# Side-chain changes in a minibinder against a RelE/ParE family toxin

The target, a type II toxin-antitoxin system RelE/ParE family toxin from Anaerolineae: MTTKVNVPPPFLSKLKRLERKYQAVSTEVDNLIARLESDERPGDKIPSVGYDVYKVRLKNPSAGKGKSGGFRVIYYIQLADQVILLTIYSKSQQSDISAEQLRRIIEEYIPPDASE

The starting design, a 94-residue minibinder: MSEELEEEAEEELLRLVREGKYTLEEIKEIVRRYGAETISEAIERLKKRLERGEVDEERLAKVLEAAAQFIPPGQNFDYTMVYRIIMAYVRKRQ

Predicted structure:
Amino acid sequence: MTTKVNVPPPFLSKLKRLERKYQAVSTEVDNLIARLESDERPGDKIPSVGYDVYKVRLKNPSAGKGKSGGFRVIYYIQLADQVILLTIYSKSQQSDISAEQLRRIIEEYIPPDASE
Amino acid sequence: MSEELEEEAEEELLRLVREGKYTLEEIKEIVRRYGAETISEAIERLKKRLERGEVDEERLAKVLEAAAQFIPPGQNFDYTMVYRIIMAYVRKRQ
Repeated sequence: MTTKVNVPPPFLSKLKRLERKYQAVSTEVDNLIARLESDERPGDKIPSVGYDVYKVRLKNPSAGKGKSGGFRVIYYIQLADQVILLTIYSKSQQSDISAEQLRRIIEEYIPPDASE
Repeated sequence: MSEELEEEAEEELLRLVREGKYTLEEIKEIVRRYGAETISEAIERLKKRLERGEVDEERLAKVLEAAAQFIPPGQNFDYTMVYRIIMAYVRKRQ
């Protein structure tokens, strides 16, 4: 059984914006998707969200400057074999996303399973 | 048979790609009419056309991105295939 990775339009939109600015960020996302499809779950669980949400750091291939940092991808494990990419951002341009913001994103994209 | 619906959906999307002019409402109606699974299979057919050089990559990427807006996550739809097509085009614009 392999993991199905969902790349919904809001994630894609943010990635496109970053790719114009930081060439090759999408290659790092491709690597992440491959790892997730191979049942890896990289990164650290984000506490206090109420959902099984992970943050993973991706390197910035263009980073010659020290504190520019890399990129952060937030993903949600909806089912054992289904992952949804929620958002991506550059740490140099944005502070960490809050648990409340993550709950809003998840609840906006994915209606509660009880409603189905 | 579902293959007939896949072919119809492919033809509808291909028409939009070839004309290069459409509205979001036209795409929404196509998605509603055929459903996520059939649209996903139609896109796979369009991907093969792209690989053979039979469709304009930019126009296809734009149509697919618009169609994906009407398909919620978790449905039987290959988002990774659509993502790869769109990002291949975006990378070439760099």

The site combines a strand of the target (Lys4 to Asn6), the following loop (Val7, Pro8) and a helical surface. That surface offers nonpolar Leu12, Leu15 and Ile33 alongside polar Lys16, Glu19, Ser26 and Asp30. The binder meets it with its fourth and fifth helices and the loop between them.

All structures and shifts in binding described here come from computation, not experiment. Each step changes the binder and is compared with the baseline, the best design up to that point.

## 1. Positions 86 and 91

Isoleucine 86 changes to leucine and arginine 91 to serine, both in the fifth helix. Ile86 rests on the target's Leu12, while Arg91 hydrogen-bonds to its Ser26 and forms a salt bridge with its Asp30.

According to the structural model, the pair greatly decreases binding. No reliable complex emerges. Serine lacks the reach and charge for the salt bridge, but either change could be responsible.

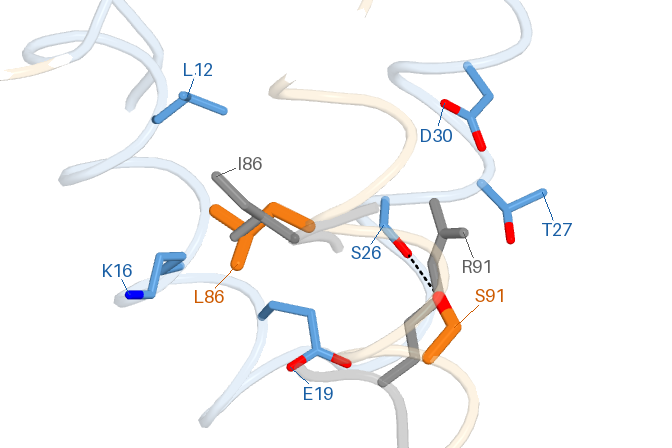
Arginine 91 to serine and isoleucine 86 to leucine near the target's Leu12, Ser26 and Asp30, with old side chains gray, new ones orange and target residues blue. Each close-up shows one of several predicted models, with close polar atoms joined by dashes; the text counts only contacts that most of the models share.

## 2. Positions 75 and 83

Glutamine 75 changes to aspartate and tyrosine 83 to asparagine. In the loop, Gln75 makes a backbone hydrogen bond to the target's Lys4. In the fifth helix, Tyr83 lies against the target's Val7, Leu12, Leu15 and Ile33 and hydrogen-bonds to Asp30 and the Ser26 backbone.

The predicted hold on the target is far looser, and the binder's placement becomes uncertain. Losing the well-connected ring is the likelier cause.

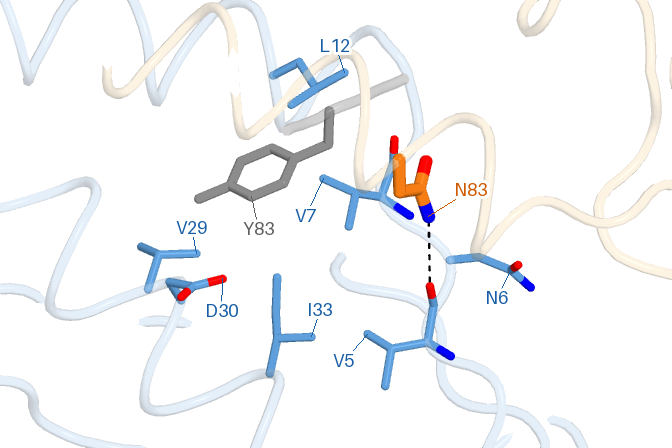
Tyrosine 83 to asparagine, with the target's Val7, Leu12, Asp30 and Ile33.

## 3. Position 83

Tyrosine 83 changes to asparagine alone, replacing the ring that spans the target's nonpolar patch and reaches Asp30.

Due to this change, the modelled interaction is severely undermined, again without a dependable pose. This substitution is thus sufficient to explain step 2. Asparagine is probably too short and polar to fill the space.

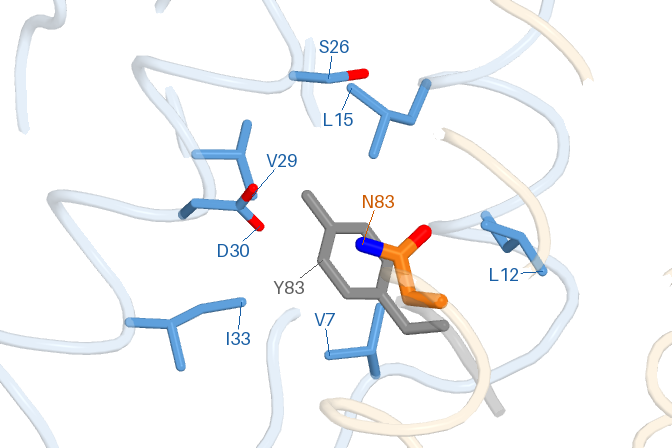
Tyrosine 83 to asparagine, with the target's Val7, Leu15, Ser26 and Asp30.

## 4. Positions 38 and 80

Threonine 38 and threonine 80 each change to valine. Thr38, in the third helix, has no lasting target contact. Thr80, in the fifth, hydrogen-bonds to the backbone of the target's Val5.

The model indicates increased binding, and this design becomes the baseline. Val80 nestles against the target's Val5 and Ile33, while Val38 stays clear. Trading a hydroxyl for a methyl plausibly suits these nonpolar neighbors, although neither change is tested alone.

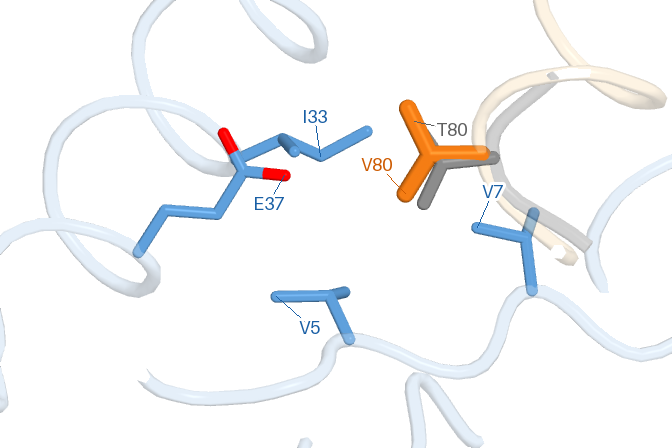
Threonine 80 to valine, with the target's Val5, Val7 and Ile33.

## 5. Position 86

Isoleucine 86, which touches the target's Leu12, changes to lysine.

The computed hold is much looser, with no credible docking. Lysine probably puts a charge where nonpolar packing is needed, and the target's nearby Lys16 may repel it.

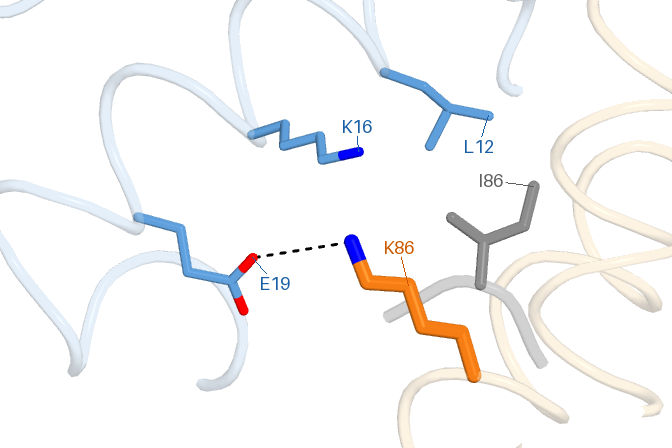
Isoleucine 86 to lysine, with the target's Leu12, Lys16 and Glu19.

## 6. Positions 76 and 86

Asparagine 76 changes to tyrosine and isoleucine 86 to arginine. The loop residue Asn76 only grazes the target's Lys4, and Ile86 covers its Leu12.

Due to these changes, the predicted interaction is badly undermined. The model cannot place the binder reliably. The result fits the idea that position 86 disfavors positive charge, though Tyr76 may contribute.

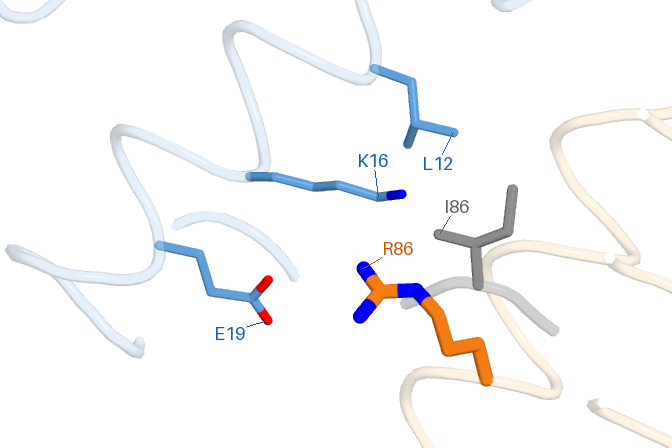
Isoleucine 86 to arginine, with the target's Leu12, Lys16 and Glu19.

## 7. Positions 83 and 84

Tyrosine 83 changes to histidine and arginine 84 to serine. In this baseline, Tyr83 contacts the target's Val7, Leu15, Val29 and Ile33 and bonds to Ser26 and Asp30. Its helix neighbor Arg84 brushes the target's Glu37.

According to the model, binding decreases sharply and no trustworthy pose remains. Histidine's smaller, more polar ring may be unable to span the patch, though the loss of Arg84 could also matter.

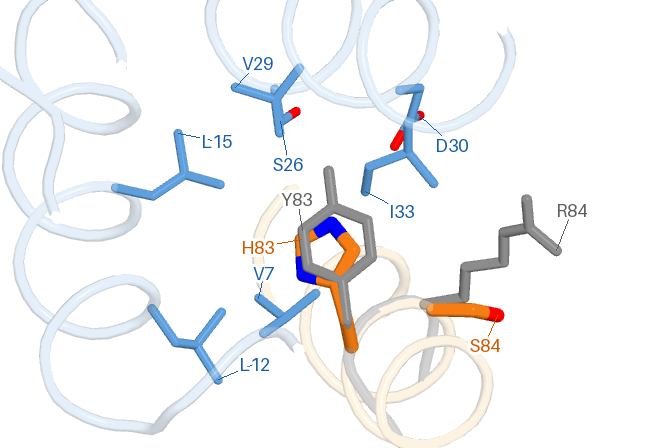
Tyrosine 83 to histidine and arginine 84 to serine, laid onto the earlier design's pose beside the target's Val7, Leu15, Asp30 and Ile33.

## 8. Positions 86 and 90

Isoleucine 86 and valine 90 each change to leucine. Ile86 sits on the target's Leu12, and Val90, one turn along, meets its Lys16 and Glu19.

The expected hold is far looser. Leu86 touches the target's Leu12 and Lys16, but Leu90 only skims Lys16. The binder's Pro73 also loses the target's Asn6, Pro8 and Ile84, despite new contacts from binder residues Asn76 and Met87. The altered branching may shift the whole binder, suggesting that shape matters as well as hydrophobicity.

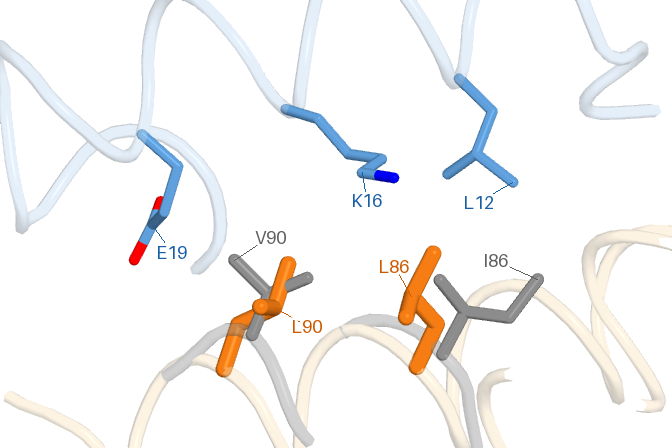
Isoleucine 86 and valine 90 to leucine, with the target's Leu12, Lys16 and Glu19.

## 9. Positions 68 and 91

Alanine 68 changes to glutamate and arginine 91 to methionine. Ala68, in the fourth helix, lightly touches the target's Pro9, and Arg91 bonds to its Ser26 and Asp30.

With these changes, the computed interaction is heavily undermined and the pose is unresolved. Methionine is long but cannot form a salt bridge, and glutamate may crowd Pro9. The two effects cannot be separated.

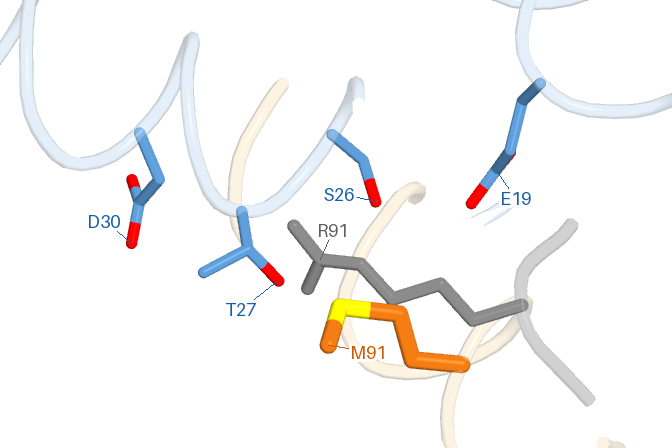
Arginine 91 to methionine, with the target's Glu19, Ser26 and Asp30.

## 10. Position 79

Tyrosine 79 changes to tryptophan. Tyr79 lies early in the fifth helix, against the target's Lys4 and Asn6.

According to the structural model, this change greatly increases binding, and it joins the baseline. Trp79 hydrogen-bonds to the target's Asn6 and spreads over Asn6, Val7, Pro8 and Pro9. The broader ring likely covers the proline-rich surface better, outweighing a lost bond between the binder's Gln94 and the target's Glu19 backbone.

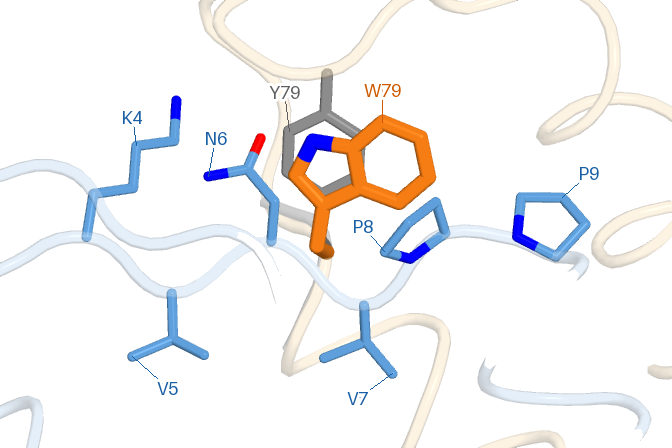
Tyrosine 79 to tryptophan, with the target's Asn6, Val7, Pro8 and Pro9.

## 11. Positions 77 and 91

Phenylalanine 77 changes to tryptophan and arginine 91 to glutamine. The loop residue Phe77 has no persistent contact in this baseline, whereas Arg91 engages the target's Ser26 and Asp30.

The predicted hold is much looser. Trp77 makes a backbone bond to the target's Lys4, and Gln91 keeps the Ser26 bond but not the salt bridge. The binder's Gln69 also leaves the target's Pro9. The missing charge is a plausible cause, though not an isolated one.

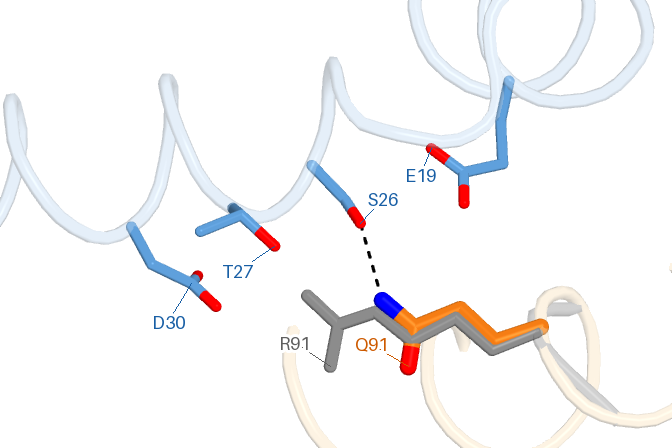
Arginine 91 to glutamine, with the target's Glu19, Ser26 and Asp30.

## 12. Positions 83 and 91

Tyrosine 83 changes to arginine and arginine 91 to valine. Both original residues bond to the target's Ser26 and Asp30, and Tyr83 also covers the nonpolar patch.

Due to this pair, the modelled interaction is severely undermined, leaving no convincing complex. Moving the positive charge to position 83 apparently does not compensate, perhaps because it lands among nonpolar side chains.

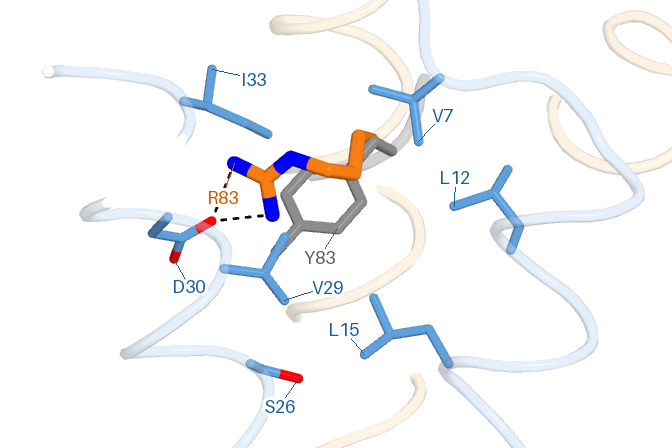
Tyrosine 83 to arginine, with the target's Val7, Leu15, Asp30 and Ile33.

## 13. Positions 90 and 91

Valine 90 changes to threonine and arginine 91 to glycine. Val90 leans on the target's Lys16 and Glu19, and Arg91 reaches its Ser26 and Asp30.

The model shows a large decrease in binding. Both new residues make only glancing contact, and the binder's Tyr83 loses the target's Val29. Besides removing the salt bridge, glycine may loosen the end of the helix.

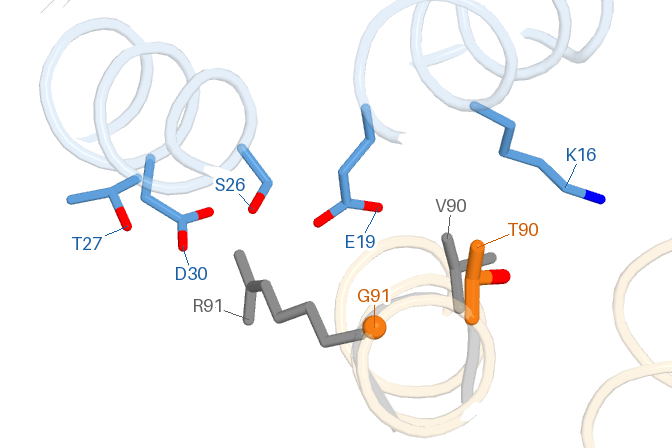
Arginine 91 to glycine and valine 90 to threonine, with the target's Lys16, Glu19, Ser26 and Asp30.

## 14. Positions 65 and 79

Glutamate 65 changes to glutamine and tryptophan 79 to threonine. Glu65, in the fourth helix, touches the target's Leu12 and forms a salt bridge with its Lys16. Trp79 covers the target from Asn6 to Pro9.

The computed hold is far looser. Gln65 retains a hydrogen bond to Lys16, and Thr79 contacts only Val7. The binder's loop also loses contacts with the target's Asn6 and Ile84, while its Gln94 gains one with Gln23. Reduced ring coverage and the lost charge pair probably both count.

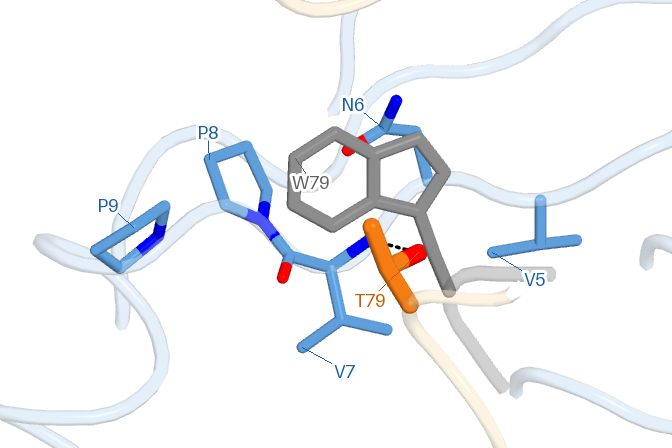
Tryptophan 79 to threonine, with the target's Asn6, Val7, Pro8 and Pro9.

## 15. Positions 73 and 91

Proline 73 changes to tyrosine and arginine 91 to leucine. Pro73, in the loop, fits against the target's Asn6, Ile84 and Tyr109, while Arg91 bonds to its Ser26 and Asp30.

With these changes, the predicted interaction is strongly undermined. Tyr73 meets the target's Pro8, Tyr109 and Ile110, and Leu91 rests on its Glu19. These contacts seem unable to replace the salt bridge, the rigidity of proline, or both.

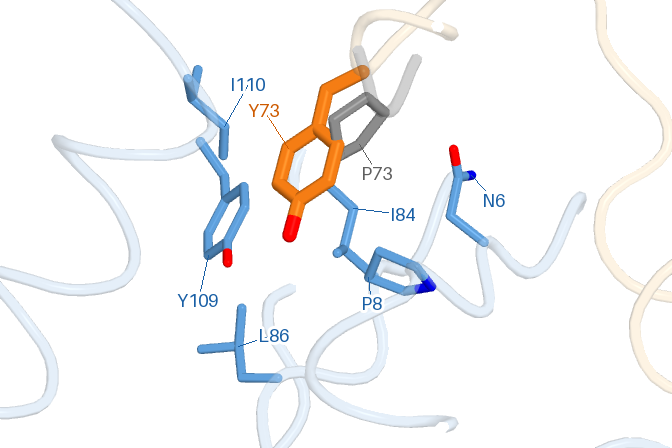
Proline 73 to tyrosine, with the target's Pro8, Ile84, Tyr109 and Ile110.

## 16. Positions 37 and 75

Glutamate 37, in the third helix, changes to arginine, and glutamine 75, in the loop, to serine. Neither consistently touches the target in this baseline.

According to the model, the pair increases binding, and both changes enter the baseline. Ser75 makes a backbone bond to the target's Lys4, and the binder's Gln94 regains its bond to the Glu19 backbone. Arg37 stays out of contact. Serine may help the loop settle, but the contacts do not show which change matters.

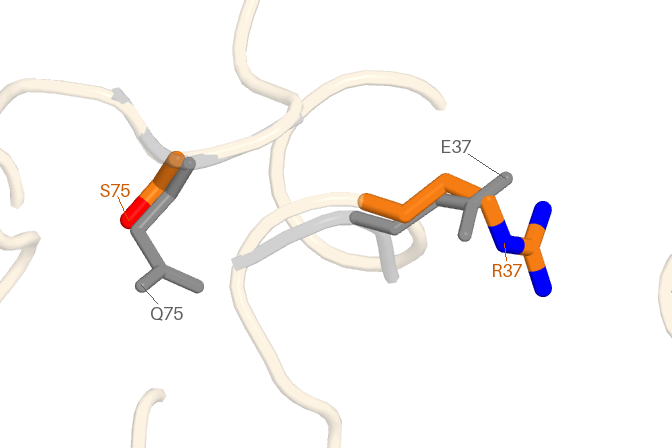
Glutamine 75 to serine and glutamate 37 to arginine, with no target residue close enough to be drawn.

## 17. Positions 83 and 91

Tyrosine 83 changes to phenylalanine and arginine 91 to asparagine. Tyr83 covers the nonpolar patch, and both residues bond to the target's Ser26 and Asp30.

The expected hold is much looser. Phe83 still occupies the patch but has no hydroxyl for hydrogen bonding, and Asn91 bonds only to Ser26. The binder's Arg84 takes up a salt bridge with Asp30, apparently without making up the loss. Nonpolar packing alone seems insufficient here.

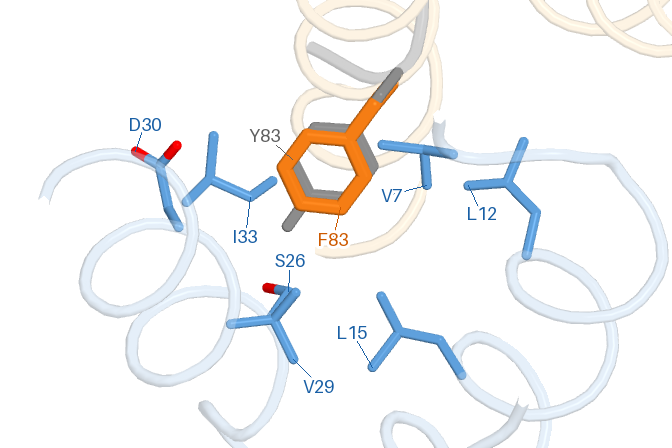
Tyrosine 83 to phenylalanine, with the target's Val7, Leu15, Ser26 and Asp30.

## 18. Position 77

Phenylalanine 77 changes to tyrosine. In this baseline, its backbone hydrogen-bonds to the target's Lys4.

The modelled interaction is essentially undisturbed, so the baseline keeps Phe77. Tyr77 makes the same bond, which presumably has little use for an added side-chain hydroxyl.

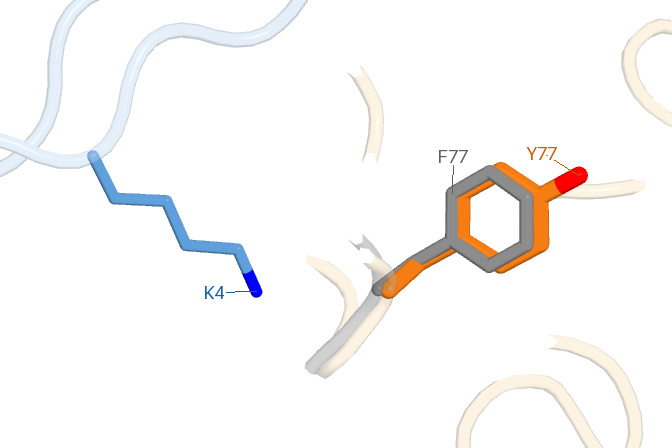
Phenylalanine 77 to tyrosine, with the target's Lys4.

## 19. Position 74

Glycine 74 changes to serine. This loop residue makes a backbone hydrogen bond to the target's Asn6.

According to the structural model, binding is about the same, and Gly74 stays. Ser74 bonds through its backbone to the target's Gln82, while the binder's Pro73 and Ser75 take up bonds to Asn6. Trp79 loses its own Asn6 bond, and Pro73 trades the target's Ile84 for Pro8. The gains and losses appear to cancel.

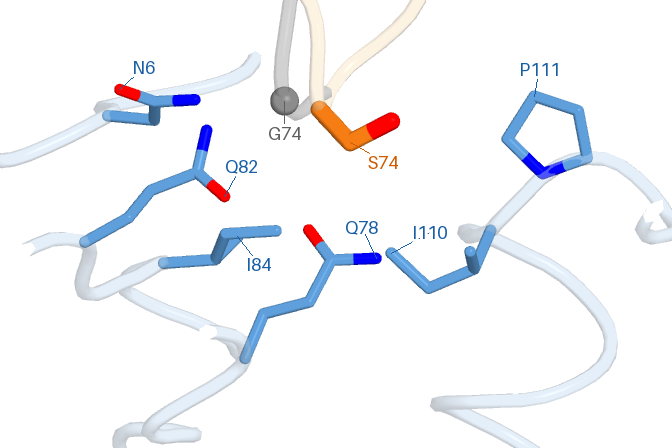
Glycine 74 to serine, with the target's Asn6, Gln82 and Ile84.

## The resulting design

The best design overall, from step 16: MSEELEEEAEEELLRLVREGKYTLEEIKEIVRRYGARVISEAIERLKKRLERGEVDEERLAKVLEAAAQFIPPGSNFDWVMVYRIIMAYVRKRQ

It carries glutamate 37 to arginine, threonine 38 to valine, glutamine 75 to serine, tyrosine 79 to tryptophan and threonine 80 to valine. Its interface is modelled with confidence, and it is predicted to bind far better than the starting design.

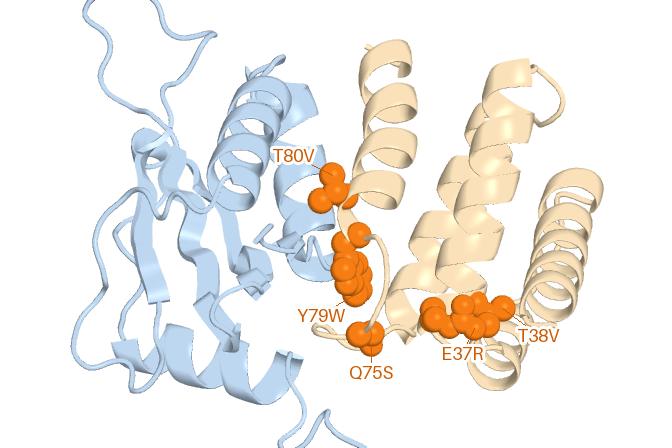
The whole final complex, with the target pale blue, the binder pale orange and side chains that differ from the start as orange spheres.

## What this target wants from a binder

The predictions favor an interface carried by the binder's fifth helix. Tryptophan at 79 covers the target's Asn6 to Pro8, and a small nonpolar residue at 80 appears to suit Val5 and Ile33. Tyrosine at 83 supplies both a ring for the nonpolar patch and a hydroxyl for Ser26 and Asp30. Isoleucine at 86, methionine at 87 and valine at 90 complete the packing around the target's Leu12, Leu15 and Lys16.

At the edges, the favored designs pair binder Arg91 with target Asp30 and binder Glu65 with target Lys16, although neither is tested alone. The binder's loop keeps Pro73 against the target's Ile84 and Tyr109. Positions 74, 75 and 77 bond through the backbone and accept some side-chain variation.

The predictions argue against a small or charged residue at 83, positive charge at 86, leucines at both 86 and 90, shrinking the ring at 79, and giving up the arginine at 91.